Fitting a nanobody to a bacterial YbaB/EbfC protein

How does a binder cover greasy side chains when they lie among charged ones? Burying hydrocarbon is generally favorable, but polar groups that lose their water need new partners. This site on a bacterial nucleoid-associated protein of the YbaB/EbfC family poses that problem across helices, strands and a loop. Every structure and every effect on binding described here comes from computation, not experiment.

Target sequence: MTSLSQAKDLFRMQREAKKVRKLLKKIHVEAEAEGVKVVVNGEQEVVSIEIAEEVPRESIAPRLIDALNRALKKAQVVAAEQMQGVLGDMGLPTEEGMRGLGK

Starting nanobody: QVQLVESGGGLVQAGGSLKVSCAASGRTSSNLPTAWFRQAPGKEREFVSGISSSGSTYYADSVKGRFTISRDNTKNTVSLQMDSLKPEDTAVYYCAALSSDLWWASEPQLYRYWGQGTQVTVSS

Co-folded model of the target and the binder:
């Protein structure tokens, strides 16, 4: 009996999480390193890379690594904020509240 | 506290061109990500084009190559040049802006500020 109630709660959480993941694909985060611009989405997929013509060939890889890593970190923050909103709407602990509990 | 006002809508024949503009006023940190959405009668509001805080431009597949978004920071305006217009482009065009300059989105529910809309009608 209690396991059926727990199963219903888990399915609801999975459905809401899937909705948030779909929304995250619609969110885009940019970063740039001296003429190298990248865009990733909220699901941390690379959407585009633009490299200005004046960027020296030897500079492309290090600038791309820097821009991608910064964009992916920002995307993680945005994704966490969107998931916290879903958890709060469902009455579940948010990341801020869970940090207090998990101390 | 950002106010958005669209202008430039109207009636145009298929194959023609039209430019719509979005003037922003009020308290803003400038360069907020701005997008155009459109809504035809009986349909949901859909993404048309956007411009990020850094000036990157984005387009829905249905308008790529025909529409050009641009920003004029001296006038605080974002404009959408619409060329090769089709009857399917008929809609109310809305400009919208985010409250954050860290990201942009193609989903209307994420936009904080909205204009009142301008009608674009493309006759066959």
């Amino acid at each position: 009996m209690t396991s059926l109630s727990q199963a219903k709660d888990l399915f609801r959480m999975q459905r809401e999480a899937k909705k948030v993941r779909k929304l995250l694909k619609k969110i885009h985060v940019e970063a740039e390193a001296e003429g190298v611009k990248v865009v990733v989405n909220g699901e941390q997929e690379v959407v585009s890379i633009e490299i200005a013509e004046e960027v020296p060939r030897e500079s492309i890889a290090p600038r791309l690594i820097d821009a991608l890593n910064r964009a992916l970190k920002k995307a993680q923050v945005v994704a966490a904020e969107q998931m916290q909103g879903v958890l709060g709407d469902m009455g579940l602990p948010t990341e801020e509240g869970m940090r207090g509990l998990g101390k | 506290q950002v106010q958005l006002v669209e202008s430039g809508g109207g009636l145009v024949q298929a194959g023609g061109s039209l430019k719509v503009s979005c003037a922003a006023s009020g308290r803003t940190s400038s360069n907020l990500p701005t997008a155009w959405f459109r809504q035809a009668p009986g349909k949901e509001r859909e993404f048309v084009s956007g411009i990020s805080s850094s000036g990157s431009t984005y387009y829905a597949d249905s308008v790529k190559g025909r529409f050009t978004i641009s920003r004029d920071n001296t006038k605080n305006t974002v404009s959408l040049q619409m060329d090769s217009l089709k009857p399917e482009d008929t809609a109310v065009y809305y400009c919208a802006a985010l409250s954050s300059d860290l990201w942009w989105a193609s989903e209307p529910q994420l936009y904080r500020y909205w204009g009142q809309g301008t009608q674009v009608t493309v006759s066959s």

Residues are numbered sequentially along each chain, without an antibody scheme. At the start, the nanobody's CDR2 loop hydrogen-bonds to target Glu30 and Lys37, while CDR3 lies against target Leu23, Lys26, Ile27, His28 and Val78. All mutations are in the nanobody, and each mutant is made from and compared with the working design, the best so far.

Problem: What is the predicted effect of S56R with E107Y on binding?

Solution: Negative. Binder Ser56 in CDR2 normally hydrogen-bonds to target Lys37, and binder Glu107 in CDR3 rests against target Leu23 and Lys26. With both enlarged, the nanobody cannot be placed reliably, so there are no new contacts to show which mutation is responsible.

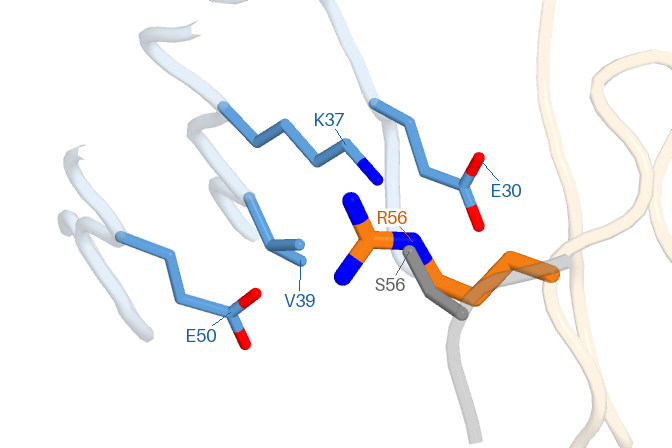
S56R beside target Glu30, Lys37, Val39 and Glu50, with the old side chain gray, the new one orange and target residues blue. Only one of the repeated predictions is pictured each time, with dashes for its possible hydrogen bonds; a bond that most other predictions lack is treated as absent in the text.

Problem: Does S99T affect how the nanobody is expected to bind?

Solution: It doesn't appear to. Neither serine nor threonine at this CDR3 position keeps hold of the target, so the added methyl group has no evident partner. The working design is unchanged.

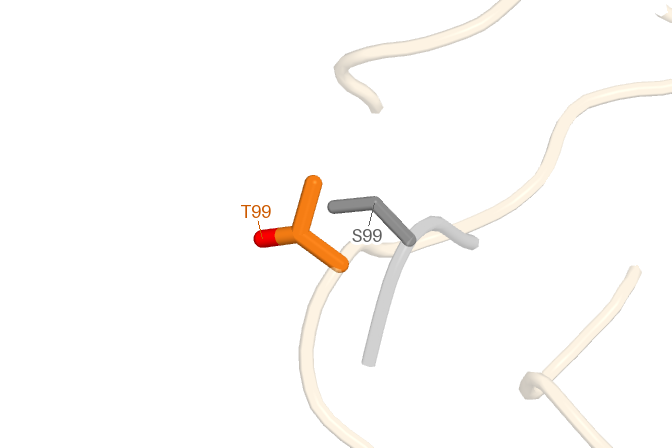
S99T, with no target residue near enough to draw.

Problem: Gain, loss or no change from S52F with L110S?

Solution: A predicted loss. Binder Ser52 in CDR2 gives up the hydroxyl that bonds to target Glu30, and binder Leu110 in CDR3 gives up the hydrocarbon that covers target Leu23 and Ile27. No dependable complex emerges. Crowding at the first position and lost packing at the second are both plausible causes.

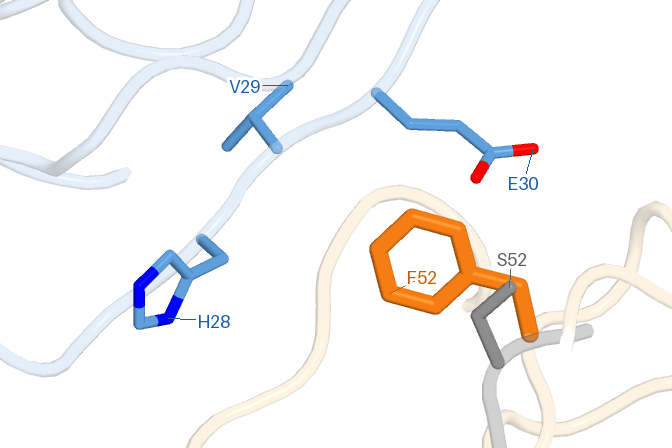
S52F beside target His28, Val29 and Glu30.

Problem: How does W103F affect computed binding?

Solution: Positively. Phenylalanine at this CDR3 position lies against target Ile27 and Val78, just as tryptophan does. The smaller ring may fit this nonpolar patch more comfortably, though the unchanged partners leave the reason open. W103F enters the working design.

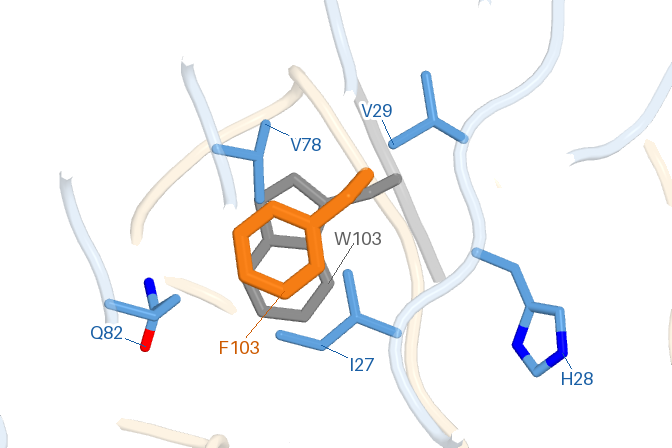
W103F among target Ile27, His28, Val29, Val78 and Gln82.

Problem: Do S52A and L110F together alter binding?

Solution: They seem to: predicted binding improves. Binder Ala52 only grazes target Glu30, where serine makes a hydrogen bond, and binder Glu107 loses a salt bridge to target Lys26. However, binder Phe110 keeps leucine's contacts with target Leu23 and Ile27 and also reaches target Gln82. Broader packing may outweigh the lost polar bonds, though neither mutation is tested alone. Both are kept.

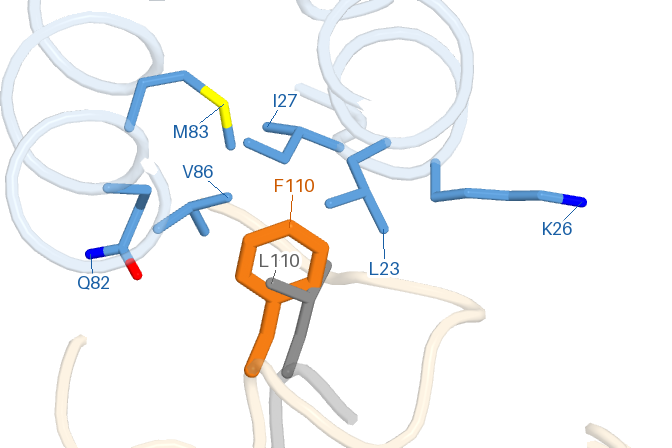
L110F among target Leu23, Lys26, Ile27, Gln82, Met83 and Val86.

Problem: Is A105Y a gain, a loss or no change?

Solution: A large predicted loss. Binder Ala105 in CDR3 just brushes target Lys26, and with tyrosine there the model finds no trustworthy arrangement. This stretch of the loop runs close to the target backbone, so it probably lacks room for a ring.

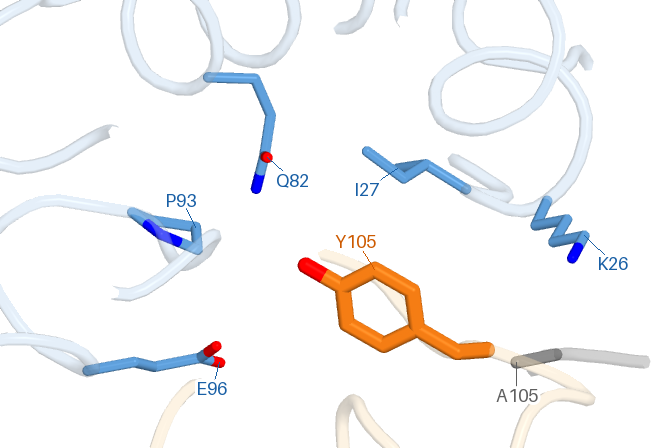
A105Y with target Lys26, Ile27, Gln82, Pro93 and Glu96.

Problem: What is the modelled effect of combining T57A, S99T and A105S?

Solution: Positive. Binder Ser105 turns alanine's glancing contact into a hydrogen bond with the backbone of target Lys26, while binder positions 57 (CDR2) and 99 have no lasting target contact before or after. Binder Ser106 loses its backbone bond to that lysine, and binder Gln109 eases off target Leu23. A small hydroxyl plausibly suits the tight space at 105, but its share of the gain is not isolated. All three mutations carry forward.

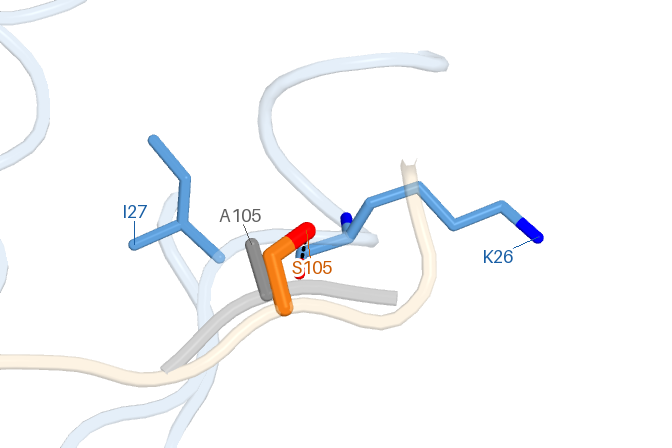
A105S beside target Lys26 and Ile27.

Problem: Does binding respond to S54G, Q109N and F110V together?

Solution: It seems to: computed binding weakens. Binder Gly54 in CDR2 lacks serine's hydrogen bond to target Glu30, and binder Asn109 in CDR3 loses glutamine's faint touch on target Leu23 and Val86. Where binder Phe110 spans target Leu23, Ile27, Gln82 and Met83, valine reaches only Leu23. The shorter side chains apparently give up too much, even though binder Glu107 regains its salt bridge to target Lys26.

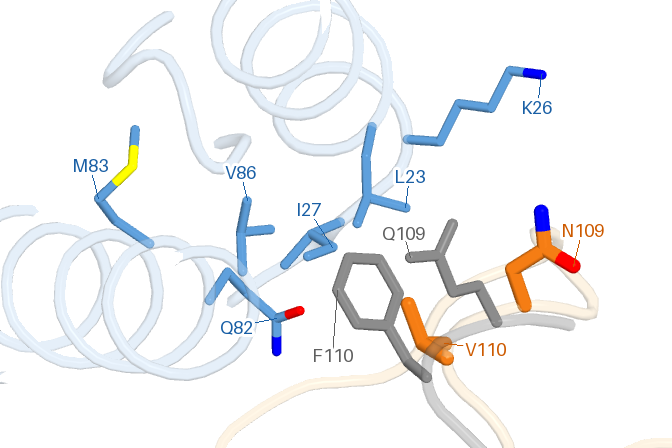
F110V and Q109N with target Leu23, Lys26, Ile27, Gln82, Met83 and Val86.

Problem: Gain, loss or no change from W104D?

Solution: A computed loss. Binder Trp104 in CDR3 holds target His28 through both a backbone hydrogen bond and packing. Aspartate preserves the bond but loses the packing, which suggests that the broad indole ring adds something a short, charged side chain cannot.

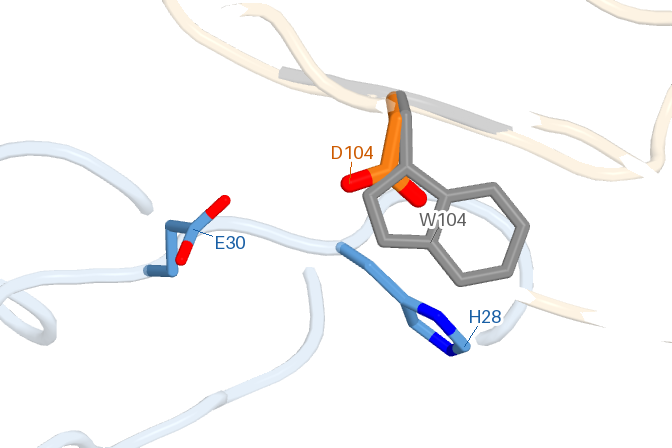
W104D beside target His28 and Glu30.

Problem: What is the expected effect of S56R with L102I?

Solution: Negative. Binder Arg56 trades serine's hydrogen bonds to target Glu30 and Lys37 for a salt bridge to target Glu50, and binder Tyr58 also lets go of target Glu30. In CDR3, binder Ile102 touches target Lys74 and Val78 as leucine does. The disrupted polar network is the likelier cause, although isoleucine's different branching could contribute.

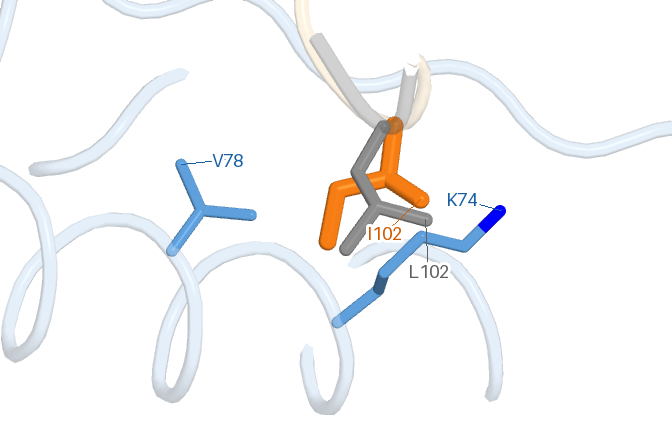
L102I beside target Lys74 and Val78.

Problem: Do F103H and Q109Y change how the nanobody binds?

Solution: They seem to: predicted binding weakens sharply. Binder His103 stays on target Ile27 and Val78 but loses phenylalanine's contact with target Gln82. Binder Tyr109 settles onto target Leu23 and Val86, which glutamine only skims, and hydrogen-bonds to target Asp89. These contacts hardly explain so large a drop. One possibility is the cost of putting polar histidine against a nonpolar patch.

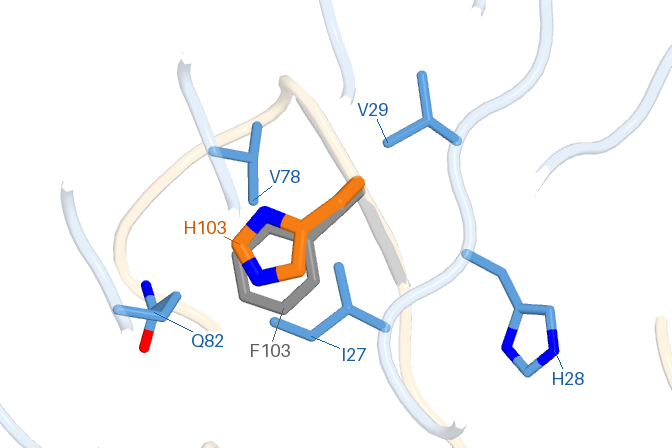
F103H among target Ile27, His28, Val29, Val78 and Gln82.

Problem: Does F103Y with E107L bring a gain, a loss or no change?

Solution: A modelled loss. Binder Tyr103 keeps target Ile27 and Val78 but no longer meets target Gln82. Binder Leu107 lies on target Leu23 and Lys26 as glutamate does, without a charge to complement the lysine. Either the added hydroxyl or the missing charge could be responsible.

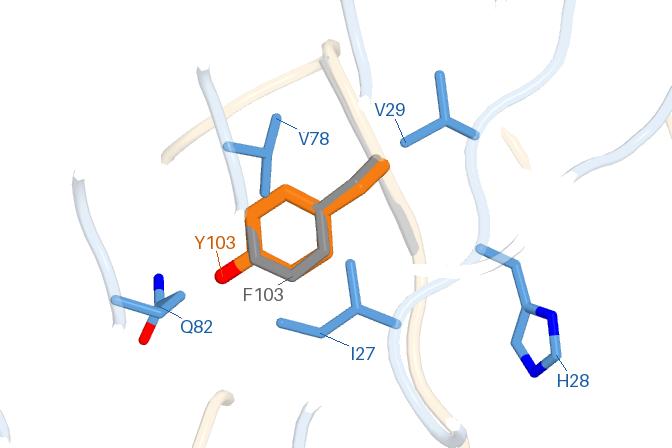
F103Y among target Ile27, His28, Val29, Val78 and Gln82.

Problem: What is the predicted effect of L98S on binding?

Solution: Strongly negative. Neither leucine nor serine at this CDR3 position makes a persistent target contact here, so the contacts offer no explanation, and binder Gln109 even gains packing against target Leu23. The effect may be indirect, through the shape this particular loop sequence adopts.

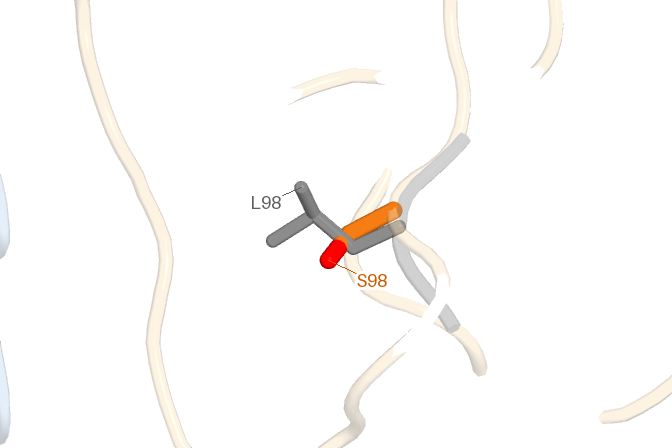
L98S, with no target residue within drawing range.

Problem: Does S30G make a difference to computed binding?

Solution: It doesn't appear to. This CDR1 position has no stable contact with the target as either serine or glycine, so removing the hydroxyl breaks no bond across the interface. The working design retains serine.

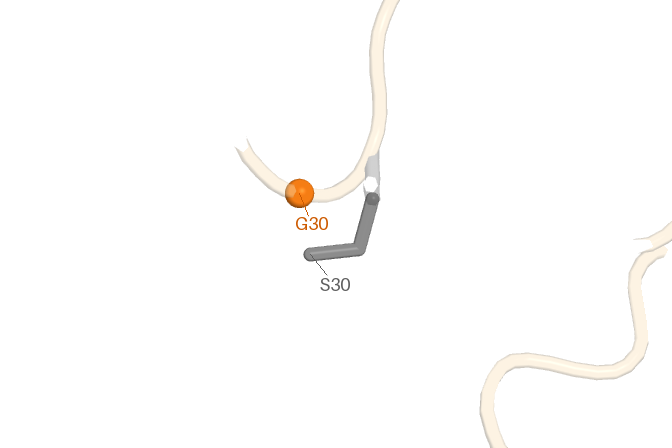
S30G, with no target residue close enough to show.

Problem: Gain, loss or no change from S54A with L102Y?

Solution: A predicted loss. Binder Ala54 cannot make serine's hydrogen bond to target Glu30 and merely grazes it. Binder Tyr102 retains leucine's packing against target Lys74 and Val78 and adds a hydrogen bond to target Glu81. The new bond may not repay the lost one, or the larger ring may carry its own cost.

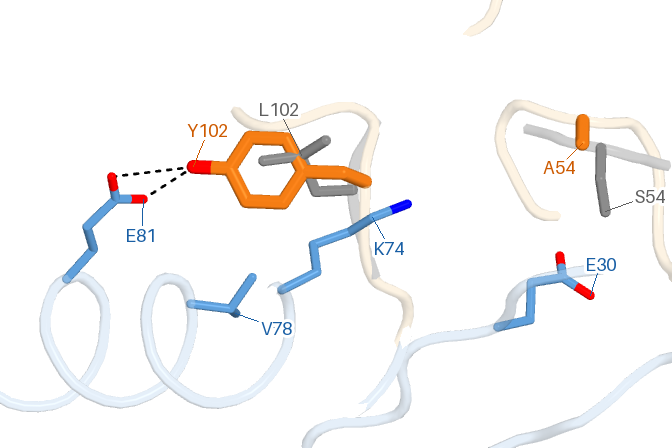
L102Y and S54A with target Glu30, Lys74, Val78 and Glu81.

Problem: What is the computed effect of L98S with S100G?

Solution: Positive. Both CDR3 positions start without a steady target partner. Now binder Ser98 hydrogen-bonds to target Gln82, as does the backbone of binder Thr99, while binder Gly100 brushes target Glu81 and binder Asp101 leans on target Lys74. Binder Phe103 leaves target Ile27 and Val78, and target Glu30 gains packing from binder Ser56 while losing its bond to binder Tyr58.

Since L98S alone fares much worse, its effect evidently depends on position 100. Glycine permits backbone angles that serine disfavors, and may let the loop rearrange toward the target helix. S100G is not tested alone. Both mutations join the working design.

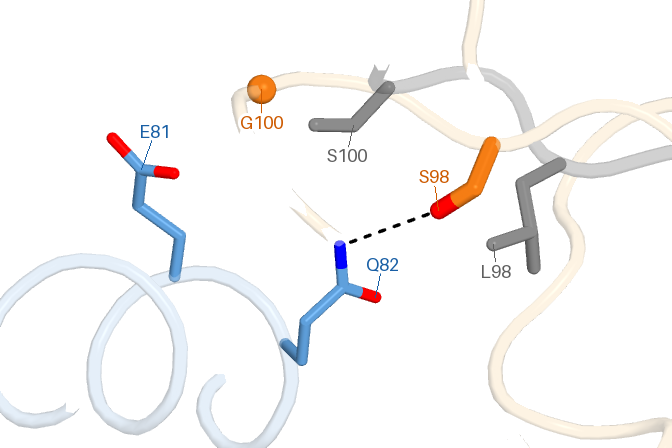
L98S and S100G beside target Glu81 and Gln82.

Problem: Do A52I and F110W affect binding?

Solution: They seem to: modelled binding weakens greatly. Binder Ile52 presses on target Glu30, which alanine scarcely reaches. Binder Trp110 keeps phenylalanine's partners, adds target Leu24 and hydrogen-bonds to the backbone of target Leu23. Other contacts come and go: binder Phe103 picks up target Val78 and Gln82, but binder Asp101 and Leu102 lose target Lys74 and Ile27, respectively. The size of the drop is unexplained, though extra bulk may shift the whole fit.

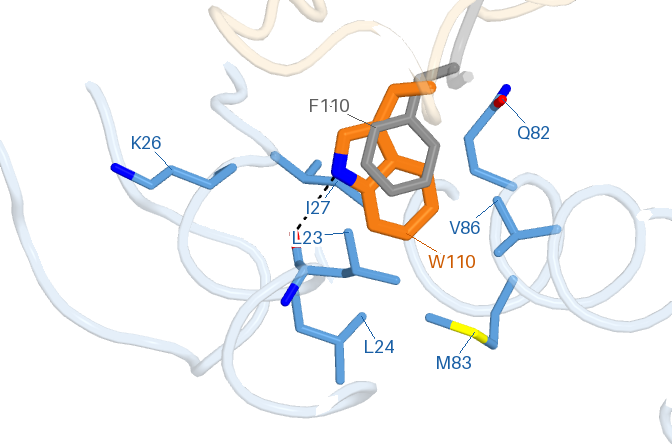
F110W among target Leu23, Leu24, Lys26, Ile27, Gln82, Met83 and Val86.

Problem: Is A52L with F110Y a gain, a loss or no change?

Solution: A large predicted loss. Binder Ala52 sits lightly by target Glu30, and binder Phe110 covers target Leu23, Ile27, Gln82, Met83 and Val86. The mutant's placement is too uncertain to yield contacts. Leucine might crowd the glutamate, or tyrosine might bury its hydroxyl without a partner.

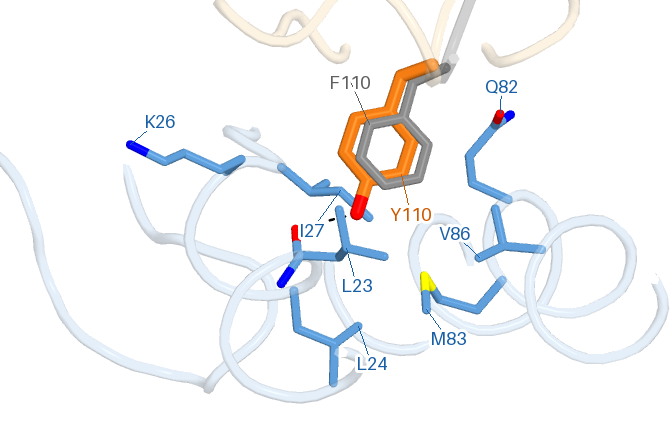
F110Y among target Leu23, Leu24, Lys26, Ile27, Gln82, Met83 and Val86.

The best design overall carries S52A, T57A, L98S, S99T, S100G, W103F, A105S and L110F. It is predicted to bind far better than the starting nanobody, and its interface is modelled with confidence.

Final sequence: QVQLVESGGGLVQAGGSLKVSCAASGRTSSNLPTAWFRQAPGKEREFVSGIASSGSAYYADSVKGRFTISRDNTKNTVSLQMDSLKPEDTAVYYCAASTGDLFWSSEPQFYRYWGQGTQVTVSS

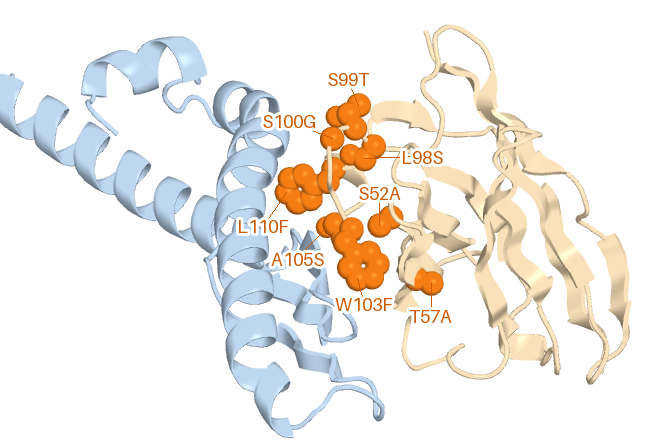
The final complex, with the target pale blue, the binder pale orange and side chains that differ from the start as orange spheres.

What, then, does this target want from a binder? The predictions favor nonpolar CDR3 side chains of well-matched size. Binder Phe110 covers the patch around target Leu23, Ile27, Met83 and Val86, binder Leu102 meets target Ile27 and Val78, and binder Trp104 lies on target His28. Binder Phe103 ends up against target Val29, Glu30 and Val39, and joins binder Trp104 in backbone pairing with target His28.

Around this core, the predictions favor small hydrogen-bonding residues: binder Ser54 for target Glu30, binder Ser56 for target Glu30 and Lys37, and binder Ser105 for the backbone of target Lys26. Binder Ser98 serves target Gln82, but is favored only alongside binder Gly100.

They disfavor a large ring at binder position 105 and aspartate at 104. With less certainty, because these mutations come in combinations, they also disfavor bulk at 52, loss of the hydroxyl at 54, arginine at 56, polar rings at 103, and either shrinking or enlarging phenylalanine at 110. Added contacts alone do not ensure better predicted binding, so each needs weighing against what it displaces.